# Designing a minibinder against a GIY-YIG nuclease family protein

The surface our binder covers is made mostly of loops, together with a short stretch of helix and a piece of strand, and it mixes acidic side chains with hydrophobic ones. It belongs to a GIY-YIG nuclease family protein from Pacificispira spongiicola. All structures and binding outcomes here are computed rather than measured.

Target sequence: MATMEDVQNIANEYAVRYGNMNMHWSDPWDIQCNFDQTWPNNGRPGCYAIFDHDLELIYIGKTNNLGKRLGDYFKVDPTDPTRKRGVPKIPEAWGAEPNFVLTVALDNAYEAPSLEEYLIEKFQPLGNTIGIKT

Starting binder: DKLAYIRRQLRRYRRRRRRARRQLRAVRRSNNPDPDEKRRRIRRYTSAIRQLEIVLPFYQRELEKLENQ

The two are predicted to dock like this:
Amino acid sequence: MATMEDVQNIANEYAVRYGNMNMHWSDPWDIQCNFDQTWPNNGRPGCYAIFDHDLELIYIGKTNNLGKRLGDYFKVDPTDPTRKRGVPKIPEAWGAEPNFVLTVALDNAYEAPSLEEYLIEKFQPLGNTIGIKT
Amino acid sequence: DKLAYIRRQLRRYRRRRRRARRQLRAVRRSNNPDPDEKRRRIRRYTSAIRQLEIVLPFYQRELEKLENQ
Repeated sequence: MATMEDVQNIANEYAVRYGNMNMHWSDPWDIQCNFDQTWPNNGRPGCYAIFDHDLELIYIGKTNNLGKRLGDYFKVDPTDPTRKRGVPKIPEAWGAEPNFVLTVALDNAYEAPSLEEYLIEKFQPLGNTIGIKT
Repeated sequence: DKLAYIRRQLRRYRRRRRRARRQLRAVRRSNNPDPDEKRRRIRRYTSAIRQLEIVLPFYQRELEKLENQ
């Protein structure tokens, strides 16, 4: 099973192997606790890893803006009065309820797709194998 | 209530860590005739303990922030 440390270690190995990418990791972030706070690495391009309440990796993604992407998934939509705190907008494709996120910010947005693909290939998260959209 | 949620999460993951530590000790002491199964269990419980030790400091720091407000 892929741990948070496994994801960090594999990504850091990739960064060294393929051009010494700078990686700015966040601490683990509980979605339910802090969904209404500034997301870690907000405004930065990079990748994110989503874990469930059993600490199992369920999804890896990329974005040009980490805070905006995570907010789109997890913040209460002010125009939808039925949205509850911490309820994801995402499709059921993840197969599990998200609870933690790790983010890694990169210097350049163009670095994120290759890192994302490397991590998905290595870990094969269930959410990426069922509902891959990119 | 955020403070109550953080306290529940601390209790939850501390309990899981205690359980995993007990399970690790038990499997190490076991006379399992299948050594590959024993090694898989040891890795699983060790990995679970390390994961819990990564996430518990997040909750401890969040608790401290709220108690210092």

The binder has 69 residues and meets the target with two helices. Helix 1 reaches target residues Asp30, Cys33, His53 and Asp54, while helix 2 lies across Met4, Glu5, Pro28, Leu55 and Phe100. Each step mutates the incumbent, the best binder so far, and is compared with it. Mutations come in pairs, so one alone can seldom be given the credit or blame.

## Step 1: R50Q and E62L

The predicted interaction between the target and this variant suffers. In helix 2, Arg50 forms a salt bridge with target Glu5, which neutral glutamine only grazes. Position 62 stays marginal, near target Cys33. The lost charge pair is a plausible cause, and the starting design remains the incumbent.

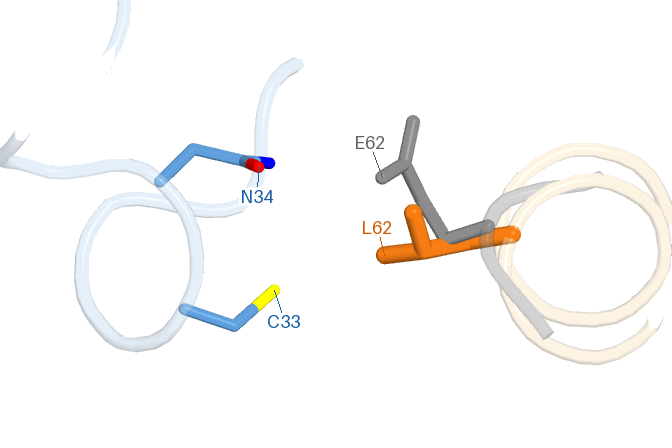
E62L beside target Cys33 and Asn34, with the old side chain gray, the new one orange and target residues blue. Here and below, any dashes link polar atoms that lie close in one sampled model; the text counts only contacts that most of the models share.

## Step 2: A48K and Q51D

Computed against the incumbent, the outcome is flat for binding. In helix 2, Lys48 gains a salt bridge to target Glu56 and a hydrogen bond to the Asp54 backbone. Gln51 hydrogen-bonds to the backbone of target Met4 and Leu55, whereas the shorter Asp51 binds that of Met4 and Glu5. New contacts need not bring a net gain, and neither mutation is kept.

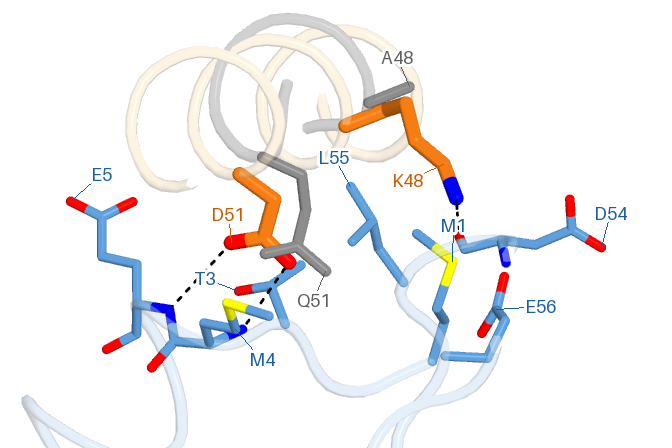
Q51D and A48K with target Thr3, Met4, Glu5, Asp54, Leu55 and Glu56.

## Step 3: R16Q and Q51K

For this variant, the predicted strength of binding shrinks sharply. Helix 1's Arg16 holds target Asp54 and the His53 backbone, and glutamine lets both go. Lys51 still lies against target Thr3 and Leu55 but makes no backbone hydrogen bonds. Polar anchoring is lost on both helices, which may explain the size of the drop. The pair is discarded.

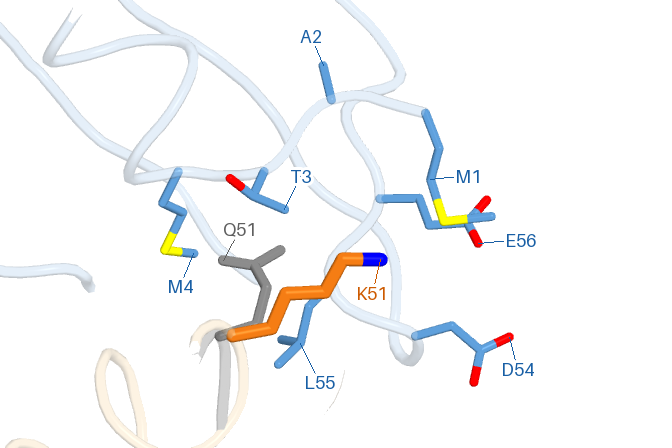
Q51K near target Thr3, Met4 and Leu55.

## Step 4: Y5E and V55I

Modelling this pair suggests poorer binding to the target. Tyr5, in helix 1, hydrogen-bonds to target Asp30 and covers Gln32 and Cys33. Glutamate keeps only Cys33 and brings a negative charge near Asp30, a likely penalty. In helix 2, Ile55 retains valine's hydrophobic partners and adds target Pro28. The incumbent stands.

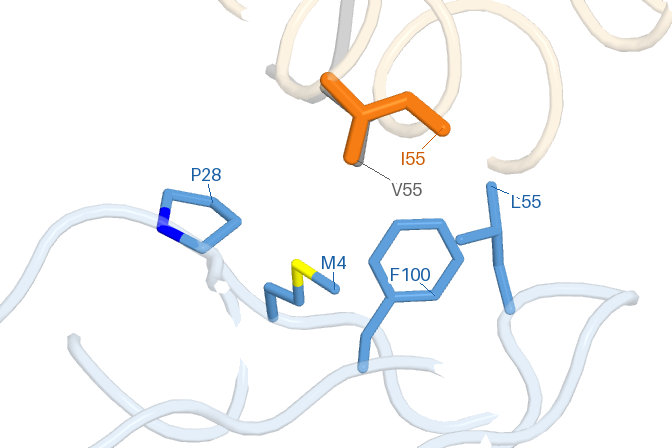
V55I among target Met4, Pro28, Leu55 and Phe100.

## Step 5: Y5N and V55A

In this model, the pair appears to leave the binder far worse at binding the target. The complex cannot be placed reliably, so we have no new contacts to read. Both side chains shrink, presumably giving up Tyr5's cover of target Gln32 and Cys33 and Val55's fit against Met4, Leu55 and Phe100. Neither is retained.

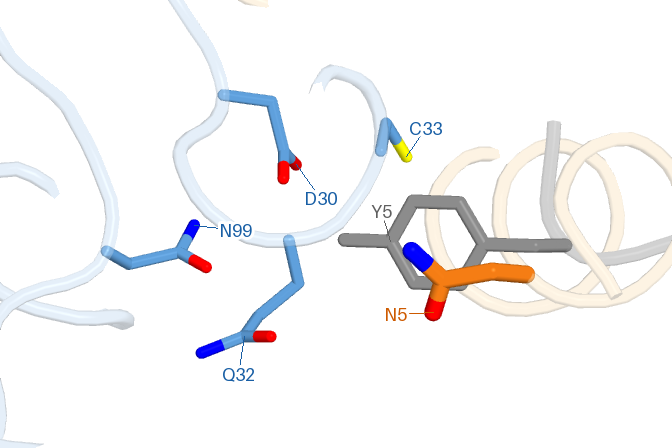
Y5N with target Asp30, Gln32, Cys33 and Asn99.

## Step 6: R61E and E62I

The computed interaction suffers with these helix 2 mutations. Arg61 pairs with target Asp27, while glutamate, carrying the same charge as that aspartate, finds no lasting partner. Ile62 only brushes target Cys33. Charge reversal is a reasonable suspect, although both pairs that replace Glu62 have lost ground. We keep the incumbent.

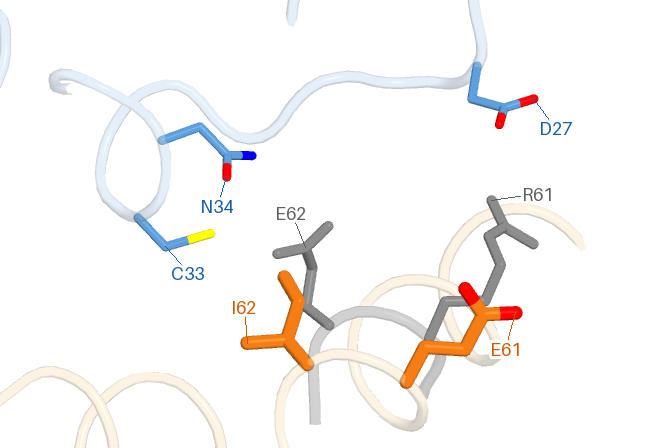
E62I and R61E near target Asp27, Cys33 and Asn34.

## Step 7: K2R and Q9K

Computed against the incumbent, the outcome is positive for binding. In helix 1, Arg2 stays against target Cys33 and trades lysine's hydrogen bond to Asn34 for one to the Cys33 backbone. Gln9 hardly reaches the target, but Lys9 hydrogen-bonds to its Asn99. Binder Arg12 also gains a salt bridge to target Asp54. Longer, basic side chains may suit this acidic region, and the variant becomes the incumbent.

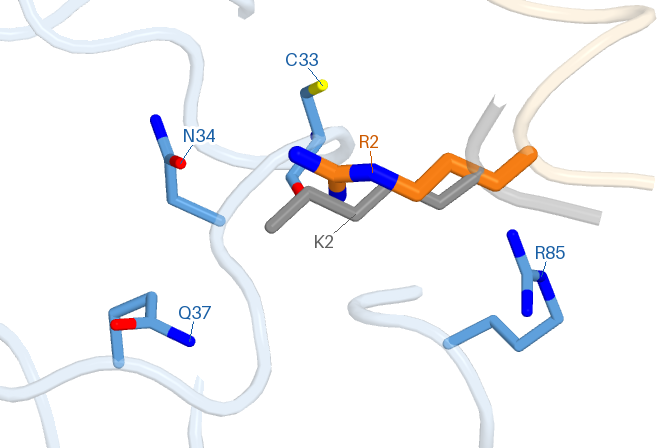
K2R with target Cys33, Asn34, Gln37 and Arg85.

## Step 8: Y13F and R50F

The predicted strength of binding falls steeply. Phe13, in helix 1, preserves tyrosine's contact with target Leu55 and Phe100 but lacks the hydroxyl that bonds to the His53 backbone. Phe50 rests against target Glu5 without arginine's salt bridge. Packing alone seems a poor substitute for these polar links, and the pair is dropped.

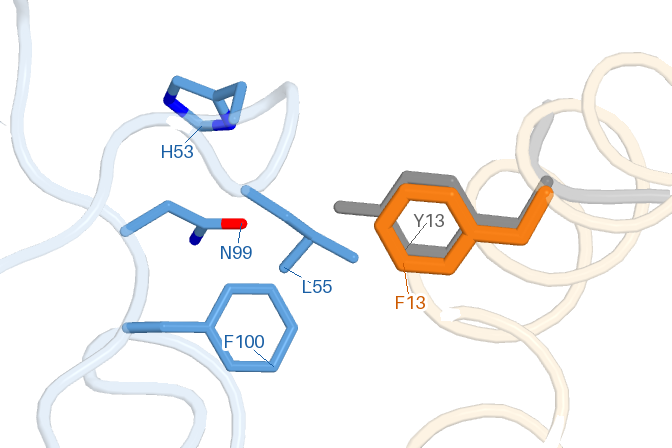
Y13F beside target His53, Leu55, Asn99 and Phe100.

## Step 9: D1H and Y5L

Modelling suggests essentially unchanged binding. Asp1, at the binder's tip, only skims target Arg85, and histidine has no stable partner. Leu5 gives up tyrosine's hydrogen bonds to target Asp30 and Asn99 but still covers Gln32 and Cys33. Binder Lys9 now pairs with Asp30, perhaps compensating. The incumbent is unchanged.

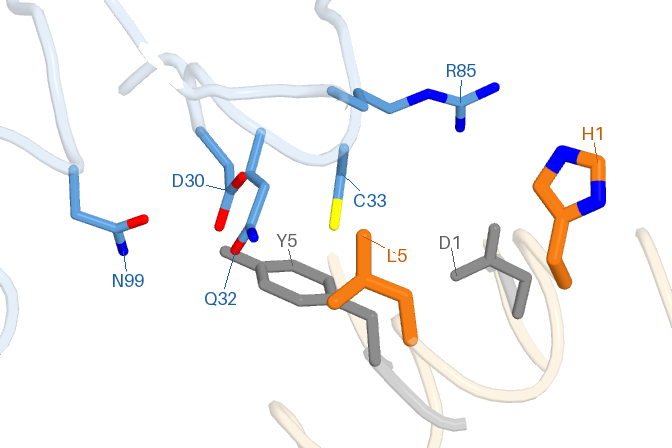
Y5L and D1H with target Asp30, Gln32, Cys33, Arg85 and Asn99.

## Step 10: I54L and V55Y

In this model, the binder appears much worse at binding the target. In helix 2, leucine loses Ile54's faint contact with target Glu5 and Pro28. Tyr55 keeps Met4 and Leu55 of the target and reaches Pro28, but loses Phe100. The ring may be too bulky for the space valine fills. Both mutations are set aside.

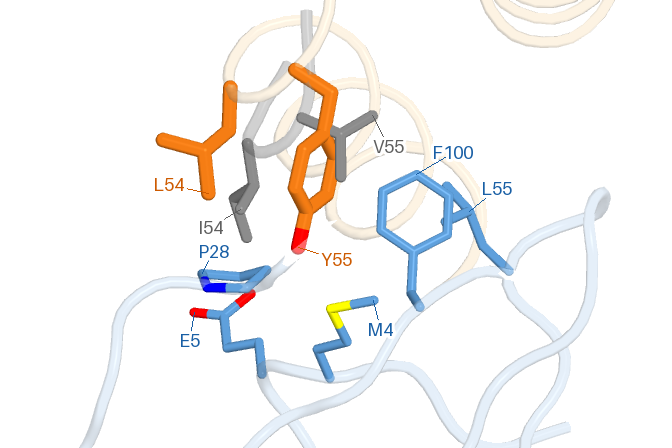
V55Y and I54L among target Met4, Glu5, Pro28, Leu55 and Phe100.

## Step 11: R50K and V55E

The predicted interaction suffers badly. Lys50 preserves the salt bridge with target Glu5, while Glu55 touches Pro28 and Phe100 but leaves Met4 and Leu55. Burying a carboxylate among hydrophobic residues is costly, making V55E the likelier cause. The incumbent stays.

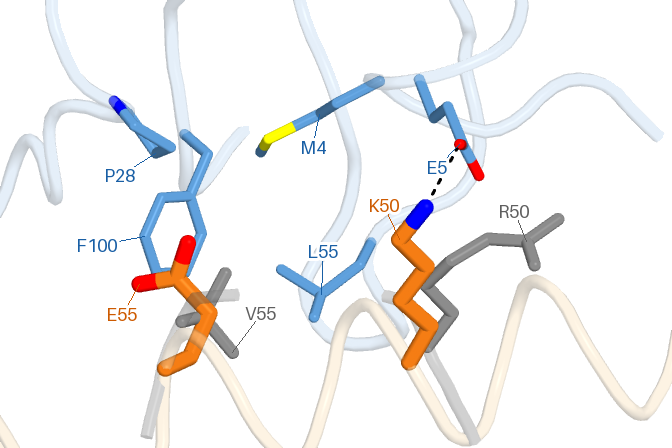
V55E and R50K with target Met4, Glu5, Pro28, Leu55 and Phe100.

## Step 12: I6F and R16I

Computed against the incumbent, the outcome is strongly negative for binding. In helix 1, Phe6 touches target Cys33 as isoleucine does, and Ile16 meets target Asp54 without a salt bridge. Elsewhere, binder Tyr5, Gln51 and Val55 lose contacts. The larger ring might disturb how the helices sit, but the cause is unresolved. The pair is rejected.

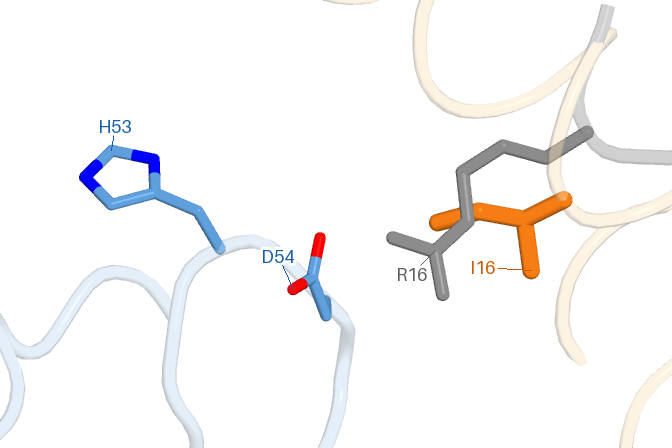
R16I beside target His53 and Asp54.

## Step 13: R28K and Q51D

For this variant, the predicted strength of binding grows. Position 28, in helix 1, makes no lasting target contact with either side chain. Asp51 again exchanges the target's Leu55 backbone for that of Glu5 while holding Met4, and binder Ser47 gains hydrogen bonds to target Thr3 and Asp6.

A carboxylate suits the free backbone NH groups at the start of a helix, which may be what the target offers here. Yet Q51D brought no gain in step 2, so its partner mutation or the background may matter. Both mutations enter the incumbent.

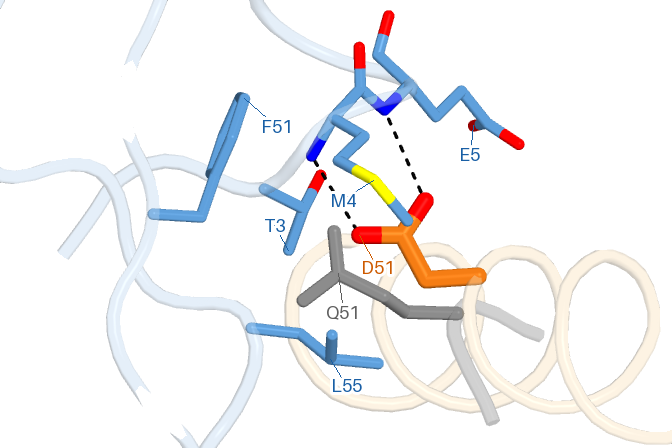
Q51D with target Thr3, Met4, Glu5 and Leu55.

## Step 14: R16F and I42V

Modelling this pair suggests little change in binding. Phe16 lies against target Asp54 without arginine's salt bridge, and position 42 in helix 2 stays clear of the target. That bridge looks dispensable here, perhaps because binder Arg12 also pairs with Asp54, so its loss may not explain steps 3 and 12. The incumbent holds.

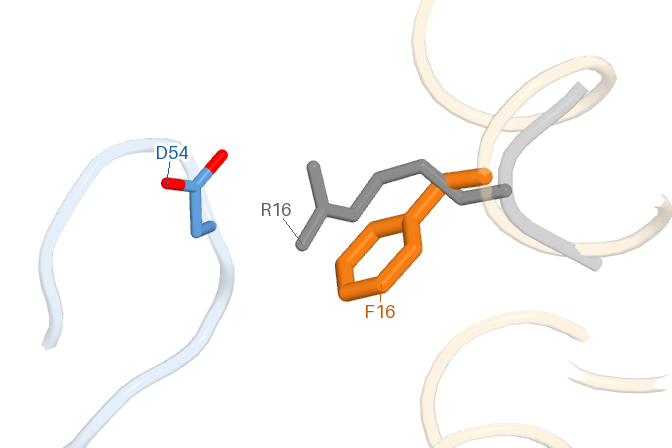
R16F beside target Asp54.

## Step 15: A48R and Y59M

In this model, these helix 2 mutations leave the binder worse at binding. Arg48 reaches target Glu56 for a salt bridge that alanine cannot make. Met59 keeps tyrosine's contact with target Phe100 but loses the hydrogen bond and packing at Asp30, while binder Arg12 releases target Asp54. These losses apparently outweigh the gain, and neither mutation is kept.

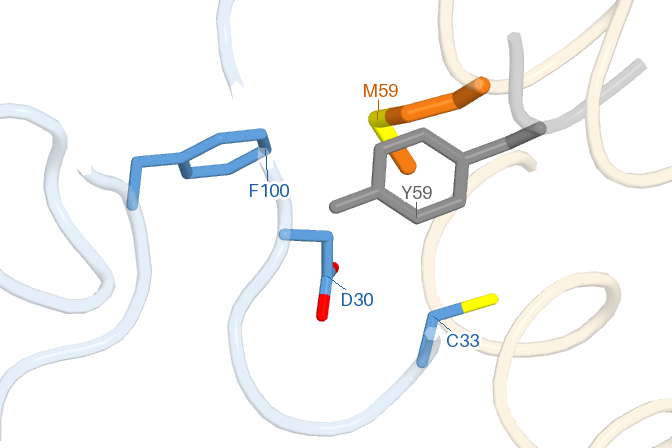
Y59M with target Asp30, Cys33 and Phe100.

## Step 16: R16F and A48K

The predicted interaction is largely unaffected. Phe16 again trades the salt bridge with target Asp54 for simple contact. Lys48 pairs with target Glu56 and hydrogen-bonds to the Asp54 and Leu55 backbone. Since step 14 is also flat, these extra bonds seem to add little. The incumbent remains.

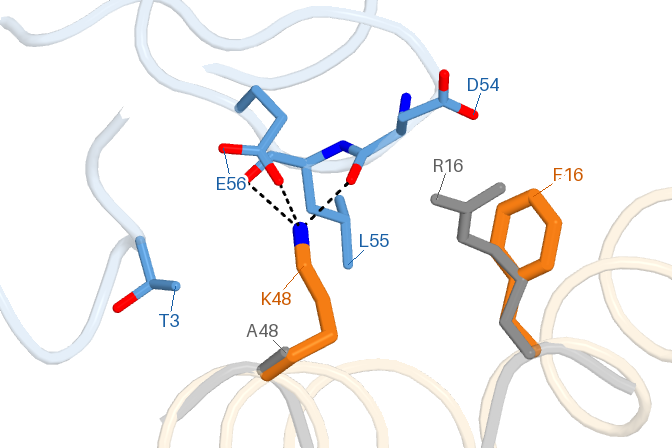
A48K and R16F near target Thr3, Asp54, Leu55 and Glu56.

## Step 17: R12F and R21Q

Computed against the incumbent, the outcome is sharply negative for binding. In helix 1, Phe12 leans on target His53 and gives up arginine's salt bridge to Asp54. Position 21 has no stable target contact before or after, which points toward R12F without isolating it. The pair is discarded.

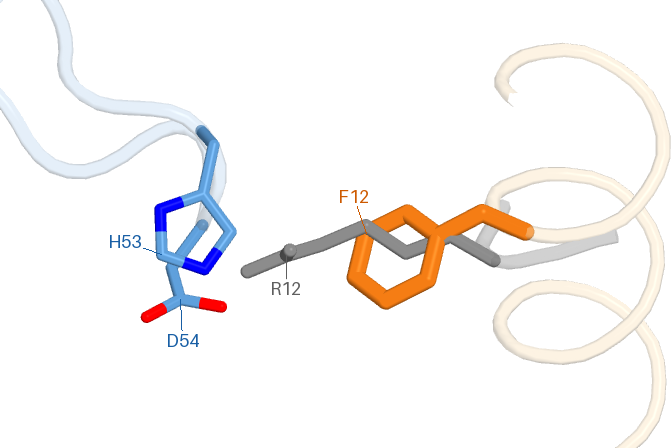
R12F beside target His53 and Asp54.

## What this target wants

The best design is the incumbent from step 13, carrying K2R, Q9K, R28K and Q51D. It is predicted to bind far better than the start, with a confidently modelled interface.

Final binder: DRLAYIRRKLRRYRRRRRRARRQLRAVKRSNNPDPDEKRRRIRRYTSAIRDLEIVLPFYQRELEKLENQ

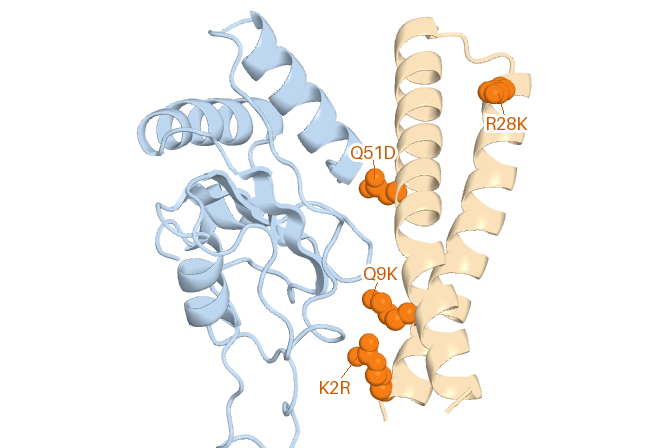
The final complex, with the target pale blue, the binder pale orange and side chains that differ from the start as orange spheres.

The predictions favor a compact hydrophobic side chain at binder position 55, with valine against target Pro28, Leu55 and Phe100. Every pair that replaces it fares worse. Around it they favor tyrosines that both pack and hydrogen-bond: Tyr13 at the target's His53 backbone, and Tyr59 and Tyr5 at its Asp30, though leucine appears tolerated at position 5.

At the edges, they favor binder Arg12, Arg50 and Arg61 facing target Asp54, Glu5 and Asp27, respectively. The improving pairs add Arg2 at target Cys33, Lys9 at Asn99, and Asp51 at the Met4 and Glu5 backbone. Position 16 accepts phenylalanine, while a basic residue at 48 brings no evident benefit.

As far as paired mutations can show, the predictions argue against charge, bulk or a very small side chain at 55, glutamate at 5 or 61, lysine at 51, and replacing the polar anchors at 12, 13, 50 and 59 with purely hydrophobic residues.